Designing a minibinder for a biotin-dependent enzyme

A lysine flanked by two methionines marks this site on the target, a biotin-dependent enzyme from Nocardiopsaceae, perhaps represented by just one domain. All structures here are predicted, and every outcome is computed from them rather than measured.

Target sequence: MAEIRAEMVANVFQVTAAPGERVDADATLLILESMKMEIPVRTEEPGSIVSIDVAEGDVVQEGDLLAVLE

Starting binder, 91 residues: DSDSSYEEIVLEAFLEFLRQQYYYIRRLIARGDYREGLRTAEDFLRYLEERRAEVLRMDPGSEVVREMLEIIRTFMRVARMQLRHLERRLQ

Folding the sequences together gives this model.
Amino acid sequence: MAEIRAEMVANVFQVTAAPGERVDADATLLILESMKMEIPVRTEEPGSIVSIDVAEGDVVQEGDLLAVLE
Amino acid sequence: DSDSSYEEIVLEAFLEFLRQQYYYIRRLIARGDYREGLRTAEDFLRYLEERRAEVLRMDPGSEVVREMLEIIRTFMRVARMQLRHLERRLQ
Repeated sequence: MAEIRAEMVANVFQVTAAPGERVDADATLLILESMKMEIPVRTEEPGSIVSIDVAEGDVVQEGDLLAVLE
Repeated sequence: DSDSSYEEIVLEAFLEFLRQQYYYIRRLIARGDYREGLRTAEDFLRYLEERRAEVLRMDPGSEVVREMLEIIRTFMRVARMQLRHLERRLQ
């Protein structure tokens, strides 16, 4: 079980993956926006998405949980 | 005032330069130019580290200094994300 967490303050621009989906390494799970940059958040390992813990339009802080994979 | 206006223009120019570097590296990744992307991301991170060291020697009570440090911190985080991605693609 792996937790994907925000590395900086950002807005959730787009959620591109869904619970139950199997993803490969480097798959984009969601896109954050900070300082007018669109920042893909990728998984380092393959796995199945247990949860997506944010919604489009949310503001996240460093350390906030974004997704859980298993 | 005029000093504040000048500082804001310099900050925006700096921020725009950094965005251009970020998107250039992103374009290299999208094109599959992973070796050039890796070298460019490493150079960009080195540039950011050097800039941070210089800014840290400035007046810590200055709002411009604080803003520059936050900008640099964010770009160092995104450059490291790009670097990790590029390293995985090359291994």

That lysine, the target's Lys36, shares a loop with Met35. Met37 follows in a strand that runs on through Arg42, and acidic residues occupy other loops of the site. The binder meets this surface with its first and third helices. Each mutant changes the binder and is compared with the running best, initially the starting design.

1. In the third helix, Ile71 rests against the target's Met35. What happens with aspartate in its place? Prediction: the modelled interface deteriorates sharply, and the substitution is dropped. Asp71 still touches Met35. A charged group may be a poor neighbour for methionine in this design, though the contacts alone do not account for so large a loss.

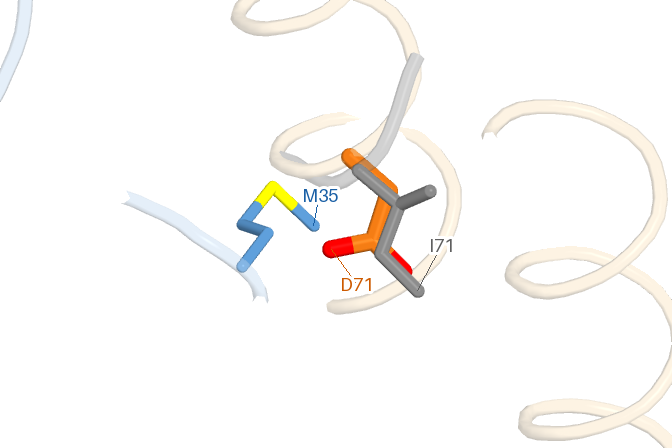
Aspartate in place of Ile71 beside the target's Met35, with the old side chain gray, the new one orange and target residues blue. Dashes in these pictures mark polar contacts in a single prediction; a bond that most other predictions lack is treated as absent in the text.

2. Further along that helix, Met81 lies against the target's Glu7 and Ile39. How does leucine fare in its place? Prediction: it is expected to hurt, so methionine stays. Leu81 touches Glu7 but loses Ile39, while the binder's Arg84 gains a salt bridge to the target's Glu44. The shorter, branched side chain probably lacks methionine's reach.

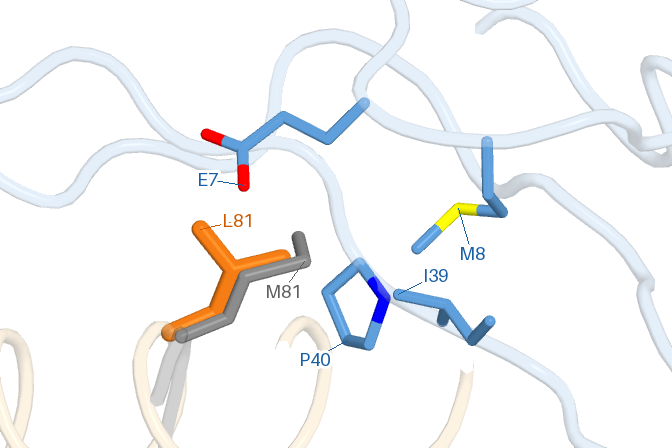
Leucine in place of Met81, with the target's Glu7, Met8, Ile39 and Pro40.

3. In the first helix, Tyr23 hydrogen-bonds to the target's backbone at Lys36 and Glu38 and touches Met37. The binder's Arg26 bonds to the Glu38 backbone and meets Pro40. What follows from aspartate in place of Tyr23 and glutamate in place of Arg26? Prediction: the modelled interface deteriorates, and neither is kept. Asp23 has no lasting contact. Glu26 keeps Pro40 and pairs with the target's Arg42, and the binder's Arg89 pairs with the target's Asp26. Lost backbone bonds may outweigh these salt bridges, but the two substitutions cannot be judged separately.

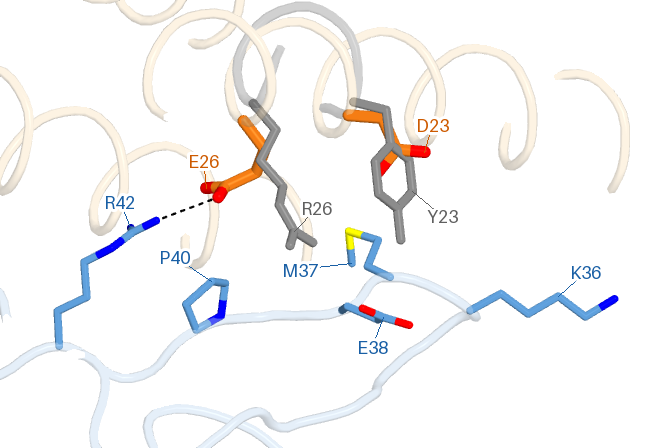
Aspartate in place of Tyr23 and glutamate in place of Arg26, with the target's Lys36, Met37, Glu38, Pro40 and Arg42.

4. What about arginine in place of Tyr23, the residue touching the target's Lys36, Met37 and Glu38? Prediction: the modelled interface holds about level, and tyrosine is retained. Arg23 keeps only the backbone bond to Lys36, while the binder's Arg26 adds a salt bridge to Glu38. A long hydrogen-bond donor seems able to stand in here, perhaps helped by its neighbour.

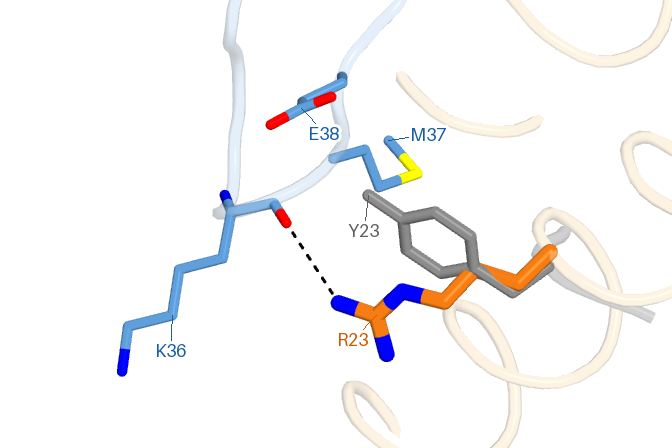
Arginine in place of Tyr23, with the target's Lys36, Met37 and Glu38.

5. The binder's Arg26 reaches the target's Glu38 backbone and Pro40. How does tryptophan do in its place? Prediction: the modelled interface deteriorates, so arginine remains. Trp26 lies against Pro40 and Arg42 without the backbone bond. Other contacts shift, with the binder's Phe75 leaving the target's Met35 and Met81 leaving Glu7. The bulky ring may disturb how the binder sits.

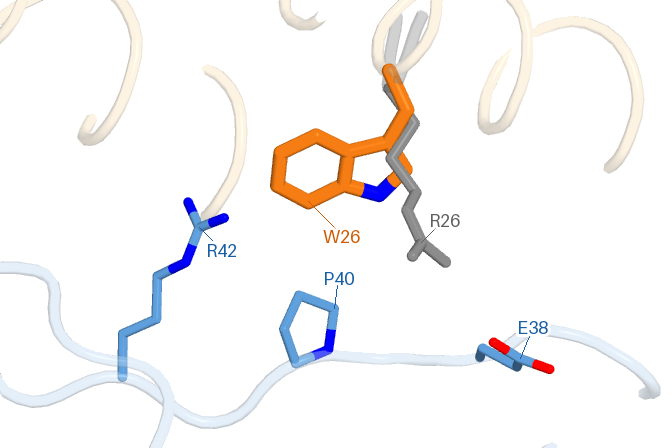
Tryptophan in place of Arg26, with the target's Glu38, Pro40 and Arg42.

6. Arg73, in the third helix, forms a salt bridge with the target's Glu62. What does aspartate in its place do? Prediction: little changes, and the running best stands. Asp73 makes no persistent contact, and the binder's Arg77 now touches the target's Met8. The lost bridge may be dispensable because Arg77 also pairs with Glu62.

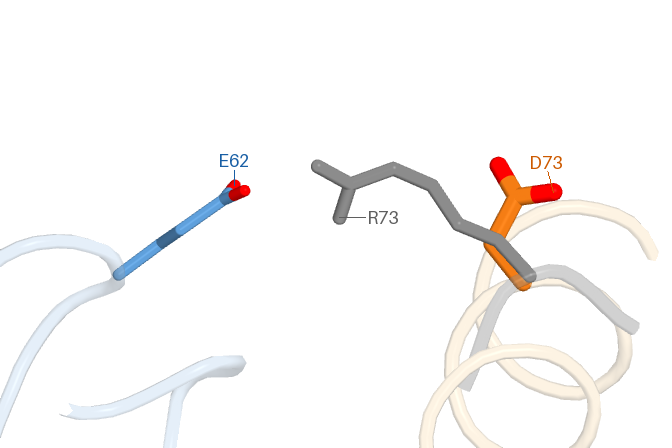
Aspartate in place of Arg73, with the target's Glu62.

7. Near the end of the third helix, His85 sits against the target's Asp26 and Arg42. What comes of phenylalanine in its place? Prediction: the modelled interface improves, and this mutant becomes the running best. Phe85 keeps both neighbours, while the binder's Arg84 and Arg89 gain salt bridges to the target's Glu44 and Asp26, respectively. The larger, less polar ring may fit better against Arg42 and settle this end of the helix.

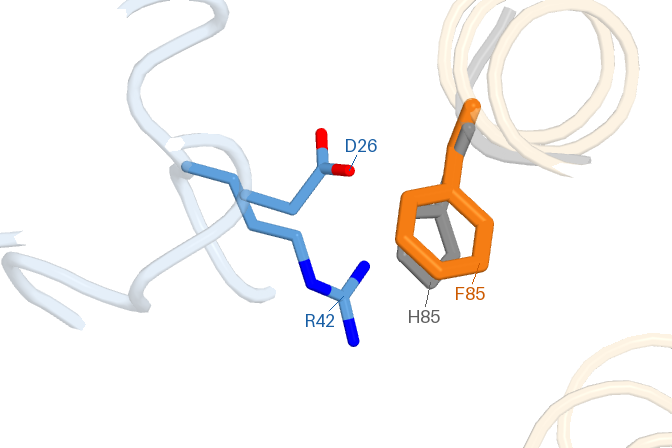
Phenylalanine in place of His85, with the target's Asp26 and Arg42.

8. The binder's Arg88 pairs with the target's Asp26 and Glu44, and Arg89 now pairs with Asp26 too. What is the effect of lysine in place of Arg88 with glutamate in place of Arg89? Prediction: together they are expected to hurt badly and are discarded. Lys88 keeps the Asp26 bridge but bonds only to the backbone of Glu44, which also loses its bridge to the binder's Arg84. Glu89 brings negative charge close to Asp26. Repulsion and lost pairing could both contribute.

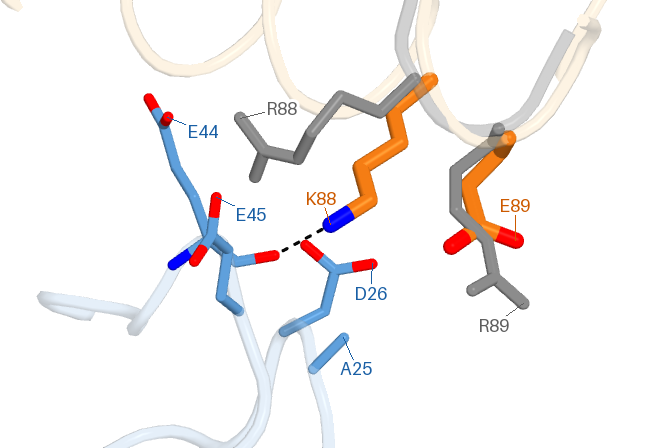
Lysine in place of Arg88 and glutamate in place of Arg89, with the target's Ala25, Asp26, Glu44 and Glu45.

9. How does tyrosine perform in place of Arg89, the partner of the target's Asp26? Prediction: the modelled interface deteriorates greatly, and arginine stays. Tyr89 finds no stable contact with the target. Since tyrosine is uncharged, simply losing the positive charge appears costly, even without repulsion.

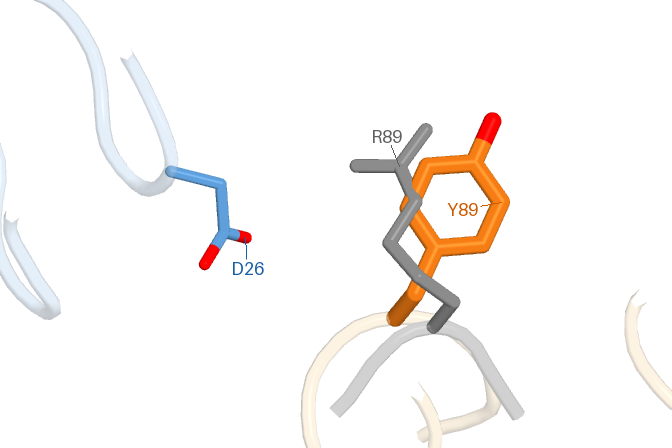
Tyrosine in place of Arg89, with the target's Asp26.

10. Midway along the third helix, Val78 nestles against the target's Met37 and Ile39. What happens with methionine in its place? Prediction: a large deterioration in the modelled interface rules it out. Met78 touches the same residues, and the binder's Arg19 now meets Met37. The contacts show no loss, but the longer side chain may crowd a tight space.

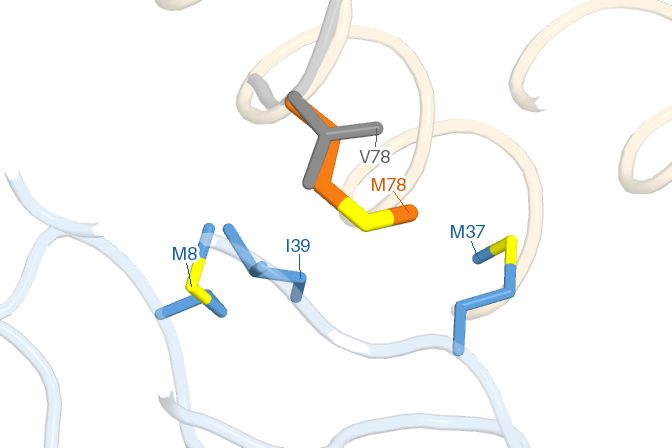
Methionine in place of Val78, with the target's Met8, Met37 and Ile39.

11. The binder's Arg84 forms salt bridges with the target's Glu7 and Glu44. What does tyrosine in its place bring? Prediction: it is expected to hurt severely and is not kept. Tyr84 touches and hydrogen-bonds to Glu44 but loses Glu7. The binder's Arg88 also trades its Glu44 bridge for a backbone bond. A neutral ring seems a poor replacement for positive charge between these glutamates.

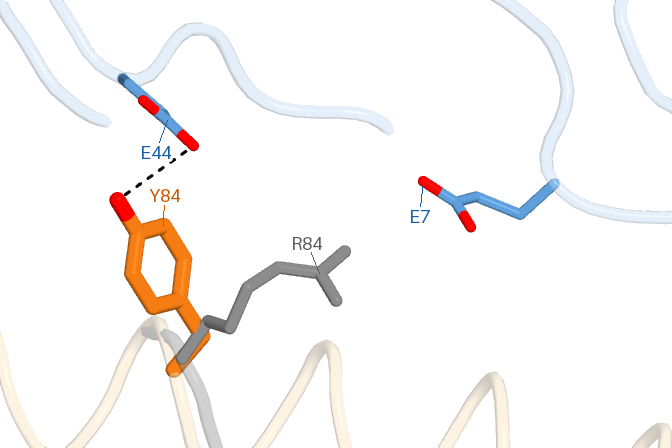
Tyrosine in place of Arg84, with the target's Glu7 and Glu44.

12. The binder's Arg77 bonds to the target's Glu7 backbone and pairs with Glu62, while Arg88 pairs with Asp26 and Glu44. How do valine in place of Arg77 and phenylalanine in place of Arg88 fare? Prediction: the modelled interface deteriorates, so both arginines remain. Val77 touches the target's Glu7 and Met8, and Phe88 touches Ala25 and Asp26. Nonpolar contact apparently fails to repay the lost polar bonds, though each position's share is unknown.

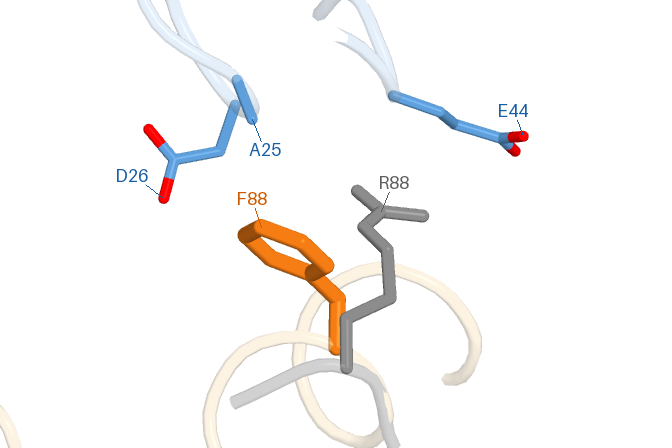
Phenylalanine in place of Arg88, with the target's Ala25, Asp26 and Glu44.

13. Arg77 holds the target's Glu7 and Glu62, and its neighbour Val78 touches Met37 and Ile39. What results from lysine in place of Arg77 and alanine in place of Val78? Prediction: the pair is expected to help, and both join Phe85 in the running best. Lys77 preserves arginine's bonds and adds contact with the target's Met8. Ala78 touches only Met37, and the binder's Tyr22 now rests against the target's Glu38. Smaller side chains may allow a closer fit, but neither substitution can be credited alone.

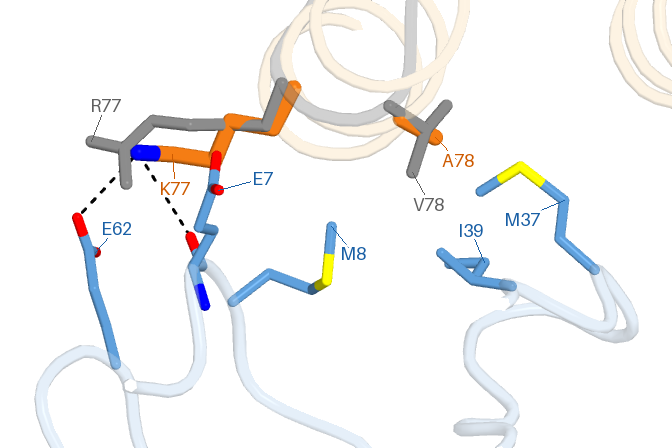
Lysine in place of Arg77 and alanine in place of Val78, with the target's Glu7, Met8, Met37, Ile39 and Glu62.

14. Phe75, in the third helix, lies against the target's Met35 and Met37. What about alanine in its place? Prediction: the modelled interface deteriorates, and phenylalanine is retained. Ala75 scarcely reaches either methionine, and the binder's Ala78 loses Met37. Aromatic rings pack well with methionine, so removing this one probably leaves a gap.

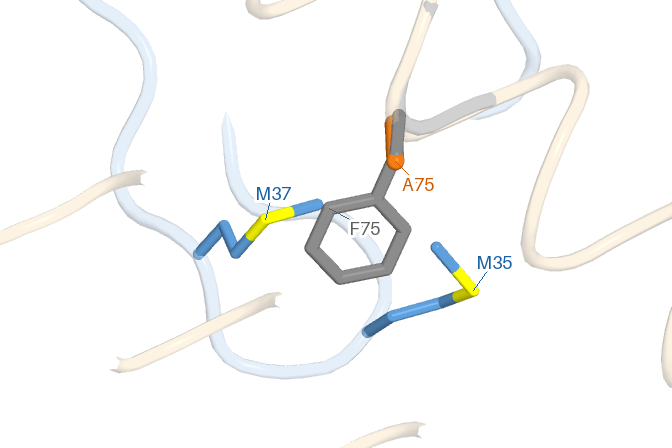
Alanine in place of Phe75, with the target's Met35 and Met37.

15. The binder's Arg26 now meets the target's Glu38 through both a backbone bond and a salt bridge, and touches Pro40. Ile71 still rests on Met35. What follows from lysine in place of Arg26 with aspartate in place of Ile71? Prediction: the modelled interface is about unchanged, and neither is adopted. Lys26 keeps only Pro40, and Asp71 touches Met35. The contacts do not explain why the aspartate, so costly in the first mutant, is tolerated here. Either the lysine or the intervening substitutions could be responsible.

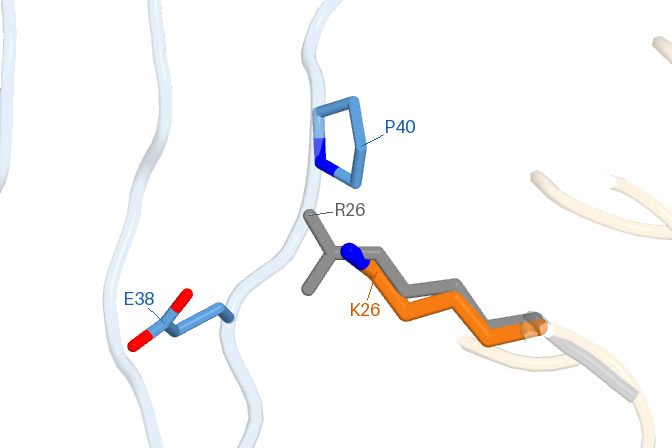
Lysine in place of Arg26, with the target's Glu38 and Pro40.

16. Tyr47, in the second helix, has no regular contact with the target. What does phenylalanine in its place do? Prediction: it makes no clear difference, and the running best stands. Phe47 also stays off the target, so the missing hydroxyl presumably matters little to the interface.

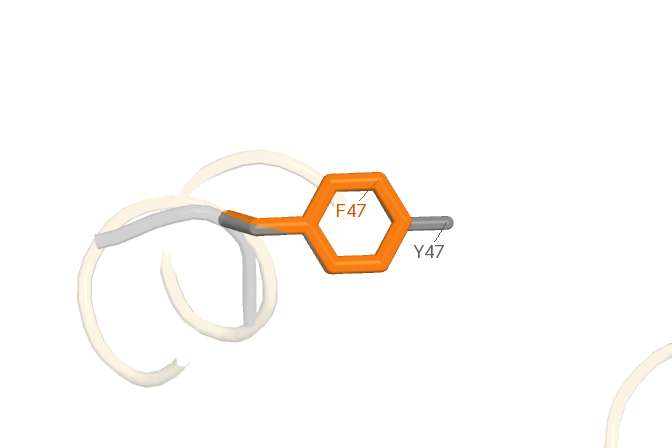
Phenylalanine in place of Tyr47, with no target residue near enough to draw.

17. Tyr6 and Arg31, in the first helix, make no sustained target contact. How do proline in place of Tyr6 and glutamate in place of Arg31 fare? Prediction: the modelled interface stays much the same, and neither is carried forward. Neither new residue engages the target. Proline can disrupt a helix, but is probably tolerated so near its start.

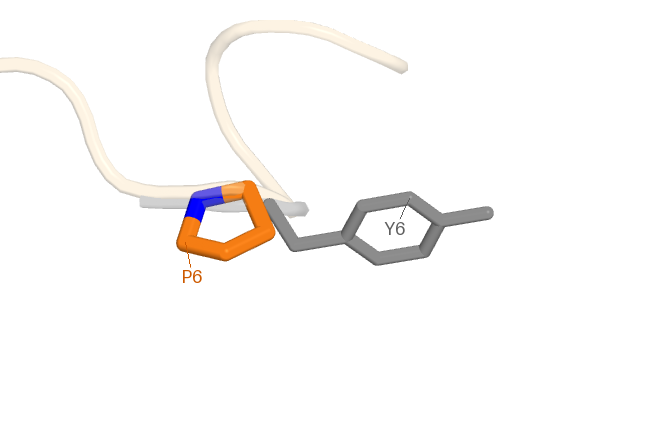
Proline in place of Tyr6, with no target residue near enough to draw.

18. What happens with lysine in place of Arg89, which pairs with the target's Asp26? Prediction: the modelled interface holds steady, and arginine stays. Lys89 lies against Asp26 and preserves the salt bridge. Alongside the glutamate and tyrosine mutants, this suggests that positive charge matters more here than which residue supplies it.

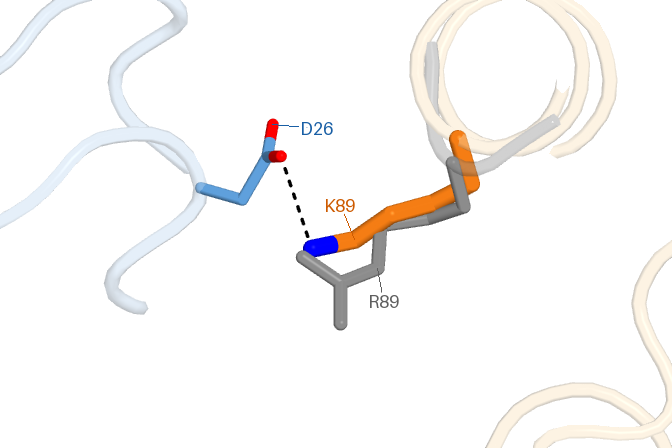
Lysine in place of Arg89, with the target's Asp26.

The best design overall is mutant 13, carrying lysine in place of Arg77, alanine in place of Val78 and phenylalanine in place of His85. Its modelled interface improves greatly on the start and is predicted with confidence.

Final binder: DSDSSYEEIVLEAFLEFLRQQYYYIRRLIARGDYREGLRTAEDFLRYLEERRAEVLRMDPGSEVVREMLEIIRTFMKAARMQLRFLERRLQ

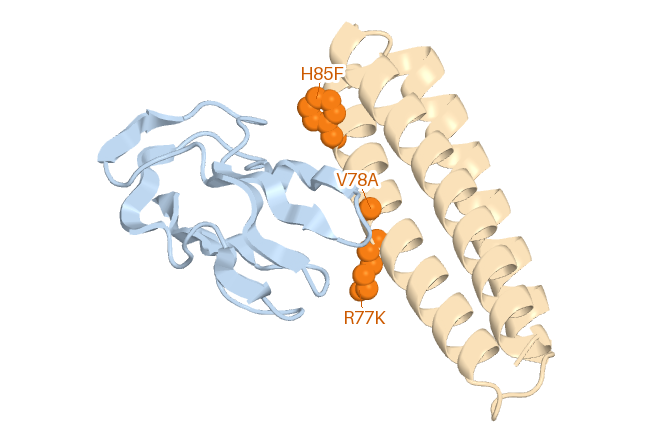
The final complex, with the target pale blue, the binder pale orange and side chains that differ from the start as orange spheres.

Around the target's Met35, Met37 and Ile39, the predictions favor nonpolar side chains of suitable size: a ring at binder position 75, a small residue at 78 and methionine's reach at 81. Isoleucine is the safer choice at 71, where aspartate gives mixed results. Against the target's Asp26 and Arg42, phenylalanine is preferred to histidine at binder position 85.

Along the target's backbone from Met35 to Glu38, the models place hydrogen-bond donors from the binder's Arg19, Tyr22, Tyr23 and Arg26, though only the last two are varied. Facing the target's Glu7, Asp26, Glu44 and Glu62, they favor positive charge at binder positions 84 and 89, and probably at 77 and 88, while the charge at 73 appears optional. The predictions argue against bulk at 78, tryptophan at 26, the paired acids at 23 and 26, and trading the positive charges near the end of the third helix for aromatic or acidic side chains.